The target is a CopY family transcriptional regulator from unclassified Candidatus Aminicenantes.

Target sequence, possibly a single domain: MLGSVEQPVLEALWEKGSLTGRELYEEVRRSKALAYTTVLTTVGRMVKKGILKRKKVDGLYYYEPAMIKSEFERQSASAVIKGIFEISTGHAVSAFVDTLSQWDESKLNEIMGIIEKRRKAEGR

Starting nanobody, numbered sequentially along the chain: QVQLVESGGGLVQVGGSLRLSCVVSGSDFSINVVGWYRQAPGKRREMVADIGDDDSADYAGSVKGRFTISRDNAKKTSYLQMNNVKPEDTGVYYCRLADEGDYWGQGTQVTVSS

Structure prediction before any mutation:
């Protein structure tokens, strides 16, 4: 789950590719009134977690996302789903079904399409 | 292991000047972004100034024009030059290093007397 500082940092990097710490701070500052050191503490933790990469060019650190947005979103969704099912498979399935019953036909059709594609790819 | 040690605090008269130093030690880290914070009795810790690896600096409105942050990368040291101090500048001053971790010094007391 991305925090309120992590989300704008990643969005900026996915859009622009590579940014300095000052540029990342300016992106966050558009929506958050935080000190530069506070923003960069979060960025540093993201590097330590492997969410971002950094390299030093001409005495300055430049930051990049470690993965493209779609891959990050897929991994994040997978981790949340896995965690829910590790707690209680029966309750997780029931909650999932209840959630689906609240979706409109368009969303249900999208999910069914995704399931069908995956089953086909795995020869099921 | 990263350690931050503040020094230079003490008693200063209203309108006077004081220079604080923060020496960063540790073989695994470099100075990237350094901040100075302060906490007066009964108040929240607040940002005073910070400086990035590009030497750009930001200041709280209450100290802008009176305080100057600087850094010396060769000495792994940040300085906070406090000029024209006021009673409201009294407090414990902390340096903060933003890197892959979040590191704080122990603080140094600044007391502004009339």
């Amino acid at each position: 789950m991305l925090g309120s500082v992590e989300q704008p940092v990643l969005e900026a990097l996915w859009e622009k590719g590579s940014l300095t710490g000052r540029e990342l701070y300016e992106e966050v500052r558009r929506s958050k009134a935080l000190a530069y050191t506070t923003v960069l503490t979060t960025v540093g933790r993201m590097v330590k977690k492997g969410i971002l990469k950094r390299k030093k060019v001409d005495g300055l650190y430049y930051y990049e996302p470690a993965m493209i947005k779609s891959e990050f979103e897929r991994q994040s969704a997978s981790a949340v789903i896995k965690g829910i099912f590790e707690i209680s498979t029966g309750h997780a399935v029931s909650a999932f079904v209840d959630t689906l019953s609240q979706w409109d036909e368009s969303k249900l059709n999208e999910i069914m399409g995704i399931i069908e594609k995956r089953r086909k790819a795995e020869g099921r | 292991q990263v350690q931050l040690v503040e020094s230079g605090g003490g008693l200063v008269q209203v309108g006077g000047s004081l220079r604080l130093s923060c020496v960063v030690s540790g073989s695994d880290f470099s100075i990237n972004v350094v901040g100075w914070y302060r906490q007066a009795p009964g108040k929240r810790r607040e940002m005073v100034a910070d400086i990035g690896d590009d030497d750009s600096a930001d200041y709280a409105g209450s100290v802008k024009g009176r305080f100057t942050i600087s850094r010396d990368n060769a000495k792994k040291t940040s300085y906070l030059q406090m000029n024209n101090v006021k009673p409201e500048d009294t407090g414990v001053y902390y340096c903060r290093l933003a890197d892959e971790g979040d590191y704080w010094g122990q603080g140094t007391q600044v007391t502004v007397s009339s």

All structures and outcomes here are computed, with no measured affinities behind them.

## Variant 1

How does V33R+D99G compare with the starting design?

It scores far below, and its placement on the target is uncertain. Binder V33 in CDR1 packs against target Y36, T37 and L40, where a long, charged arginine may fit poorly. Glycine also removes the salt bridge from CDR3's D99 to target R54. The starting design remains the current lead.

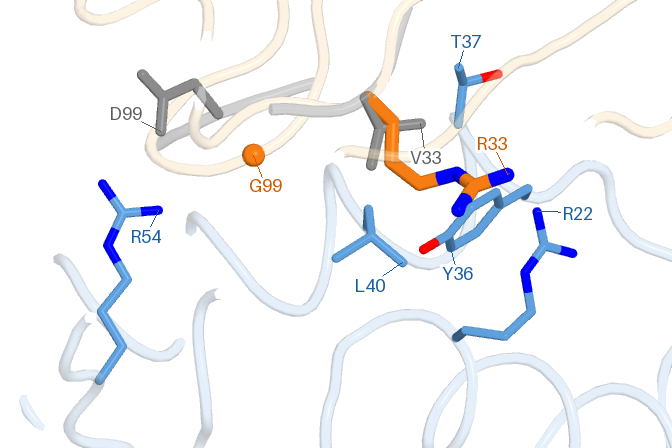
V33R+D99G overlaid on the earlier pose near target Y36, L40 and R54, with old side chains gray, new ones orange and target residues blue. Throughout, dashed lines are the polar contacts of just the one model drawn; only those that persist from model to model count as bonds in the text.

## Variant 2

What does V33S+D102Y do to the current lead?

The variant is far inferior by the score and has no reliable binding geometry. Serine offers the target's Y36, T37 and L40 less nonpolar surface than valine, while tyrosine puts a bulky ring where CDR3's D102 meets target T41. Either could be responsible.

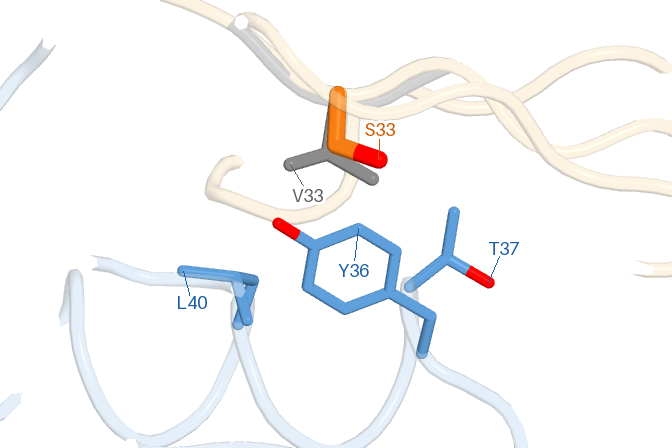
V33S overlaid on the earlier pose beside target Y36, T37 and L40.

## Variant 3

How does G52I+R96I+D102E fare?

It scores far below the current lead. Binder G52 in CDR2 grazes target R22 and Y36, and may lack room for a branched side chain. Isoleucine cannot reproduce binder R96's hydrogen bond to target T38, and glutamate lengthens the side chain against target T41. Without a dependable model, these effects remain conjecture.

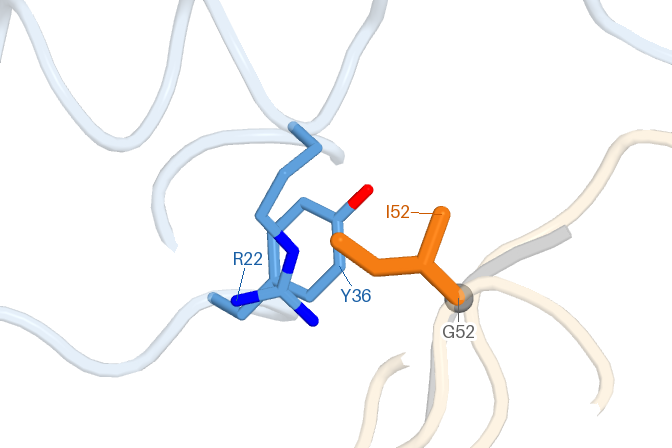
G52I overlaid on the earlier pose near target R22 and Y36.

## Variant 4

What comes of D50E+D53G in CDR2?

This pair is inferior by the score, and its docking is unresolved. Binder D50 packs against target Y36 and hydrogen-bonds to its backbone; binder D53 rests on target L60 and bonds to the backbone of Y61. Lengthening one aspartate and removing the other's side chain may disturb these closely spaced contacts.

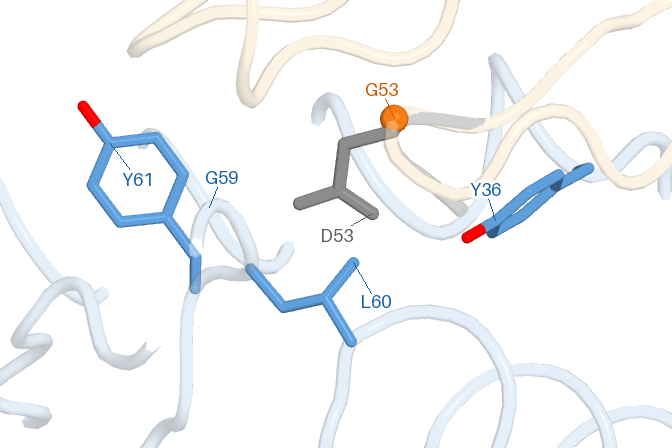
D53G overlaid on the earlier pose near target L60 and Y61.

## Variant 5

Where does N32G+D54A+R96K rank?

Far below the current lead by the score, with no trustworthy arrangement of the chains. Glycine removes binder N32's packing against target Y61, and alanine removes an acid lying near target R22. Lysine preserves binder R96's charge but may meet target T37 and T38 differently. No substitution is isolated.

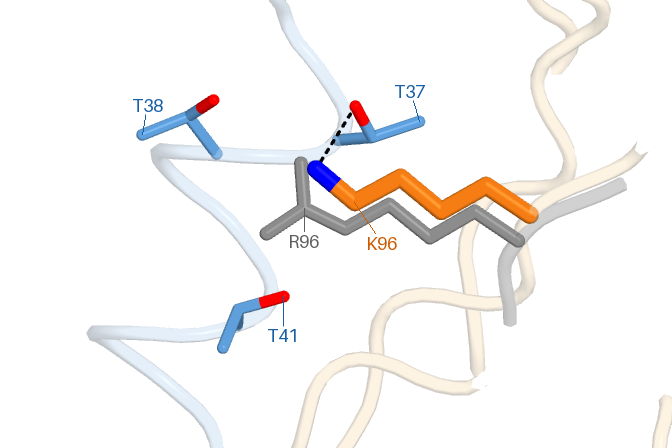
R96K beside target T37, T38 and T41.

## Variant 6

What is the effect of D53E+D54Y+D99E?

The variant scores far below the current lead and cannot be placed reliably. Both glutamates preserve charge, but their extra reach could misalign binder D53's bond to the target's Y61 backbone and binder D99's salt bridge with target R54. The new tyrosine also adds bulk near target R22 and L60.

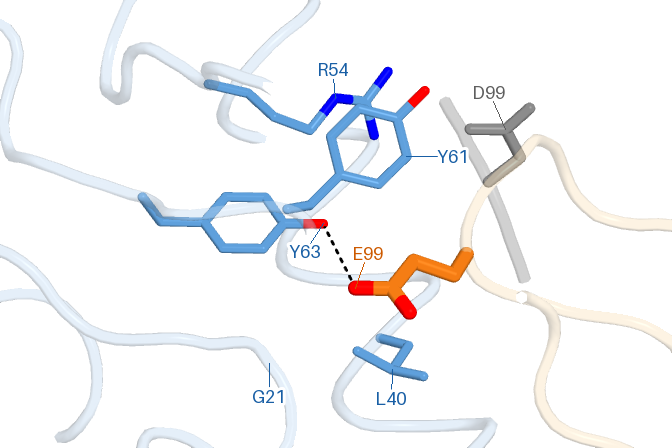
D99E with target R54, Y61 and Y63.

## Variant 7

What happens with D28T+S30N in CDR1?

It is superior by the score and becomes the current lead. Binder position 28 makes no lasting target contact either way, and position 30 merely shifts from brushing target Y61 to brushing K56.

Elsewhere, binder D50 gains a salt bridge with target R22 but loses its bond to the Y36 backbone, and binder R96 gains a hydrogen bond to target T41. Binder N32 and A98 stop packing against target Y61 and L40, respectively. The benefit may be indirect, since the substituted residues' own contacts do not explain it.

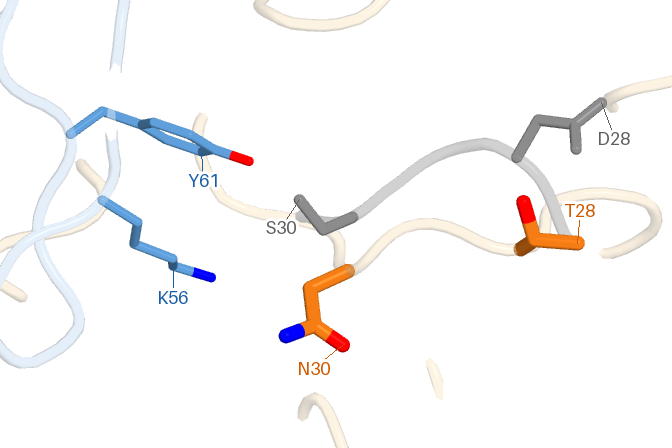
D28T+S30N with target K56 and Y61.

## Variant 8

How does D53Y+D54A perform on this background?

It is far inferior by the score, leaving the binding mode unclear. Both binder aspartates pack against target L60 in the current lead. A ring at 53 may be too large to preserve the bond to the target's Y61 backbone, while alanine at 54 offers less contact surface.

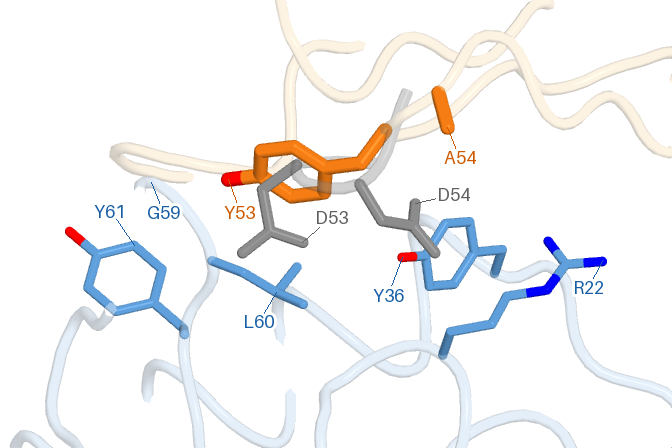
D53Y+D54A near target R22, L60 and Y61.

## Variant 9

What follows from I51Y+D102E?

The pair scores far below the current lead, without a credible docked structure. Binder I51 only skims target R22 and Y36, so tyrosine might act by distorting CDR2. Binder D102 now forms a salt bridge with target R45 besides packing on T41, and a longer acid may struggle to do both.

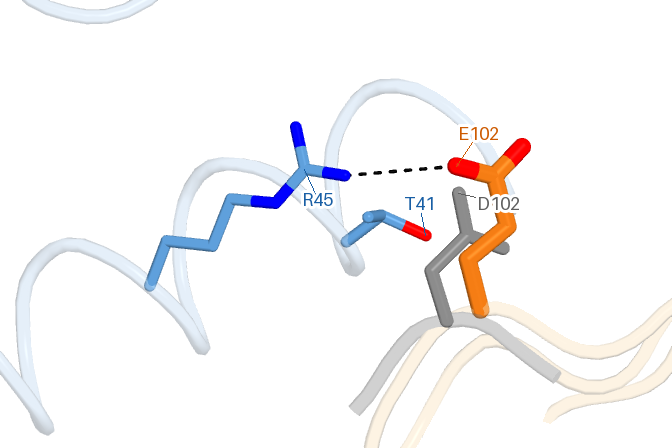
D102E beside target T41 and R45.

## Variant 10

How does V34I+E100D compare?

It scores above the current lead and takes its place. Binder position 34 stays in glancing contact with target T37. In CDR3, shortening the acid at 100 trades a salt bridge with target R54 for a backbone hydrogen bond with target K48.

CDR1 engages more closely: N30 bonds to target K56, and N32 packs on target Y61 and bonds to Y63. These gains may outweigh the loss of two further salt bridges, binder D50 to target R22 and binder D102 to target R45. Neither substitution can be credited alone.

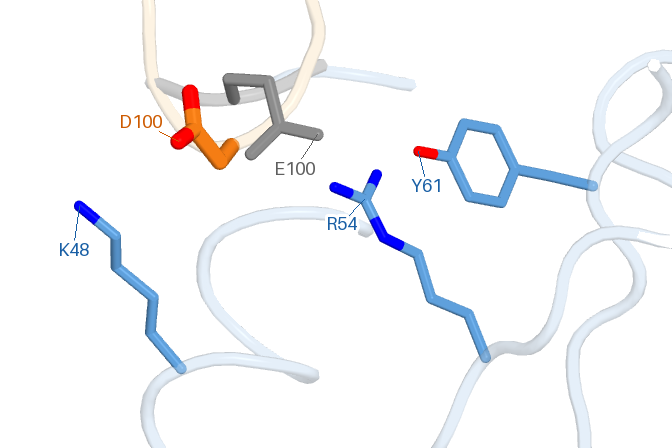
E100D with target K48, R54 and Y61.

## Variant 11

What does N32Y+R96F+D99G bring?

It is far inferior by the score, and the modelled complex is doubtful. Aromatic rings replace binder N32 and R96, which hydrogen-bond to target Y63 and T38, respectively, and may crowd those sites. Glycine again removes the acid facing target R54, a plausible cost here as in variant 1.

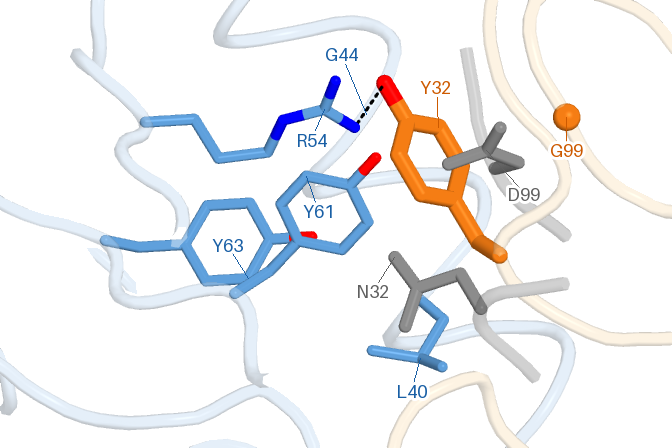
N32Y+D99G near target R54, Y61 and Y63.

## Variant 12

Where does A57T+D102Y land?

It scores far below the current lead, with its orientation undetermined. Threonine adds a branch in CDR2 at the fringe of target R22. Tyrosine replaces the small binder acid against target T41, near the positive R45. This repeat of D102Y suggests a poor fit, though it has never been tried alone.

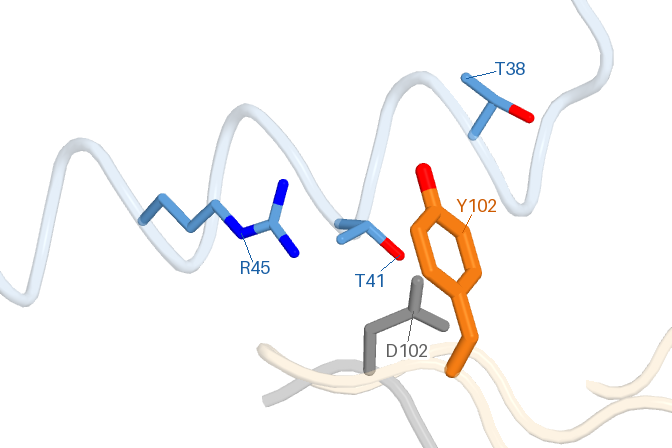
D102Y near target T38, T41 and R45.

## Variant 13

How does the current lead respond to D50I+A57V?

The result is far inferior by the score, and no convincing interface emerges. Binder D50 once more bonds to the target's Y36 backbone, which an isoleucine side chain cannot do. Together with valine at 57, it also makes the binder surface near target R22 more hydrophobic, probably a poor match for that charge.

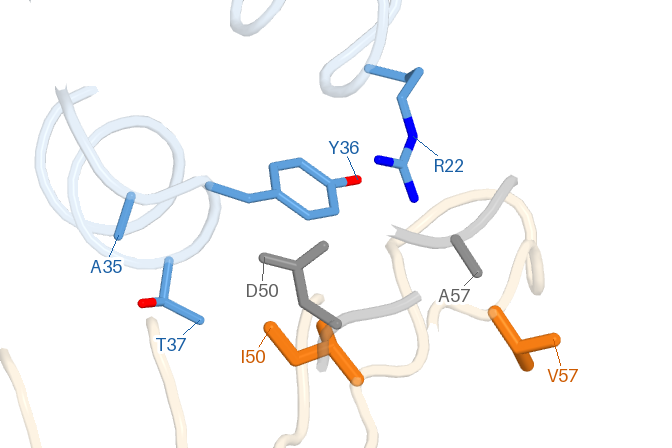
D50I+A57V near target R22, Y36 and T37.

## Variant 14

What about N30Q+G35A?

This variant scores far below the current lead and has no well-defined position on the target. Binder N30 packs against and hydrogen-bonds to target K56 and Y61, which the longer glutamine may overshoot. Alanine adds a methyl group at binder position 35, near target T37, where space could be tight.

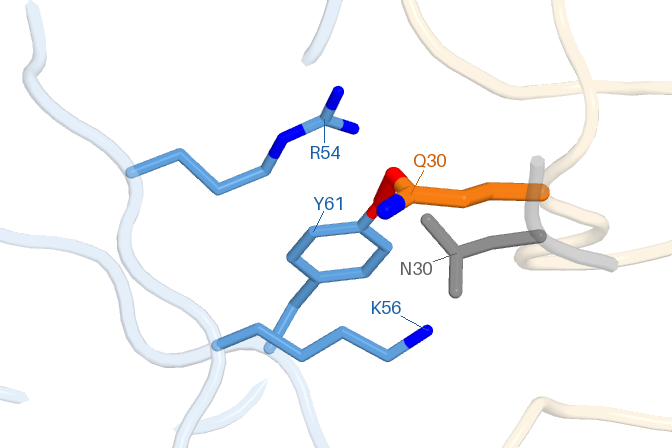
N30Q with target R54, K56 and Y61.

## Variant 15

What results from V33L+G35D+D53Y?

It is far inferior by the score, and the predicted arrangement is unreliable. Leucine keeps binder position 33 hydrophobic but changes its shape against target Y36, T37 and L40. Aspartate at 35 might bury a charge near target T37, and tyrosine again replaces binder D53 beside target L60. Any of the three could contribute.

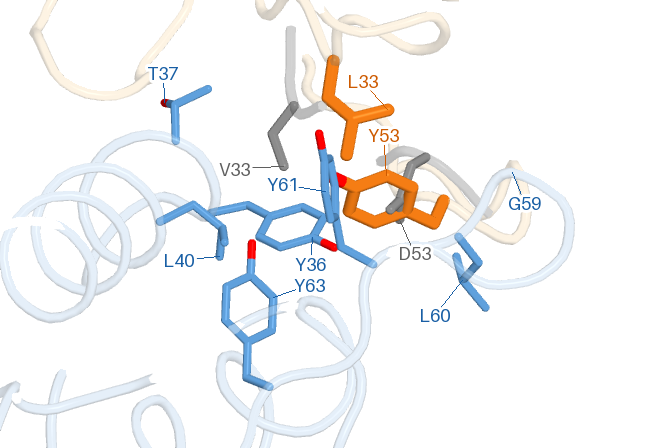
V33L+D53Y overlaid on the earlier pose near target Y36, L40, L60 and Y61.

## Variant 16

How does N30S+I31L+R96V fare?

It is superior by the score and becomes the current lead. The restored binder S30 keeps the hydrogen bond to target K56 but gives up asparagine's other contacts, and position 31 still has no stable target contact. Binder V96 packs on target T37 without arginine's bond to T38, so that bond is evidently dispensable here.

Binder D100 exchanges its backbone bond with target K48 for a salt bridge, and binder D102 regains its bridge to target R45. Binder M47 loses contact with target A35, and binder D50 its bond to the Y36 backbone. Removing a positive charge may help CDR3 approach this basic surface, although R96I and R96F also did so in variants that scored poorly.

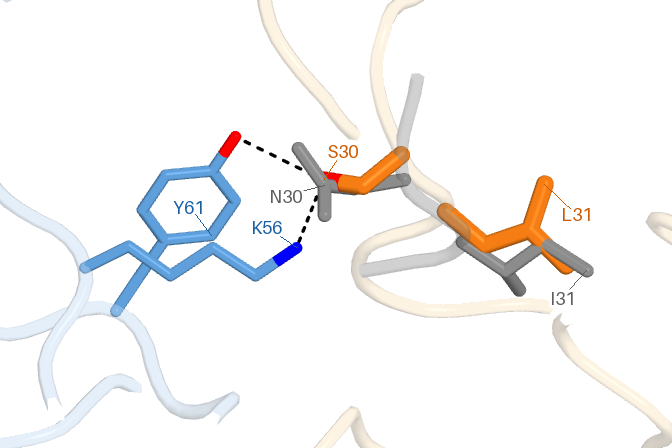
N30S+I31L with target K56 and Y61.

## Variant 17

What does G35A+D54L do?

It scores far below the current lead, with no secure placement. Alanine again adds bulk near target T37, and leucine replaces a binder acid at the edge of target R22 and L60. Such light contacts explain little, so altered loop shape is one possibility.

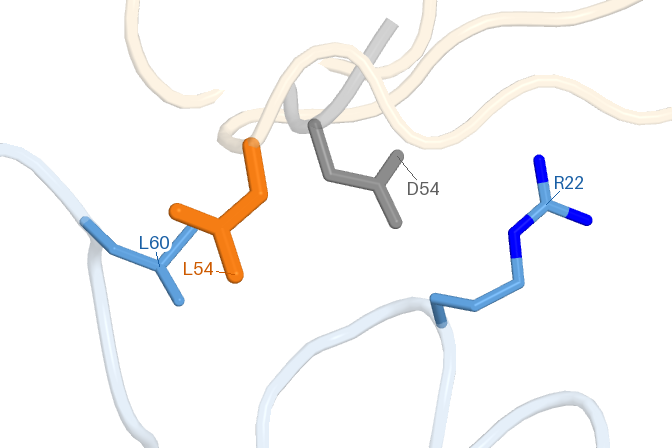
D54L near target R22 and L60.

## What the predictions favor

The best design is variant 16, which scores far above the start and has a confidently modelled interface. It carries D28T+I31L+V34I+R96V+E100D.

Final sequence: QVQLVESGGGLVQVGGSLRLSCVVSGSTFSLNVIGWYRQAPGKRREMVADIGDDDSADYAGSVKGRFTISRDNAKKTSYLQMNNVKPEDTGVYYCVLADDGDYWGQGTQVTVSS

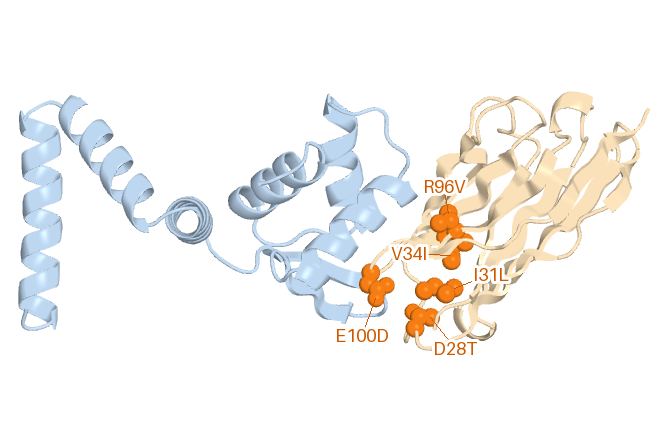
The final complex, with the target pale blue, the binder pale orange and side chains that differ from the start as orange spheres.

The predictions favor compact nonpolar side chains against the target's helical Y36, T37, L40 and T41 patch, supplied by binder V33, V96 and A98. Binder D50 adds packing on target Y36, and framework Y37 hydrogen-bonds to target T37.

Around this patch they favor aspartates facing positive charges: binder D58, D99, D100 and D102 pair with target R22, R54, K48 and R45, respectively. Small polar binder residues complete the interface, with S30 bonding to target K56, N32 to Y63, D53 to the Y61 backbone and S56 to R22.

They disfavor replacing binder V33, filling the glycines at 35 and 52, adding aromatic bulk at the interface, and lengthening or removing the contacting aspartates. Because every variant combines substitutions, these cautions are patterns across variants, and the effect of any single substitution remains untested.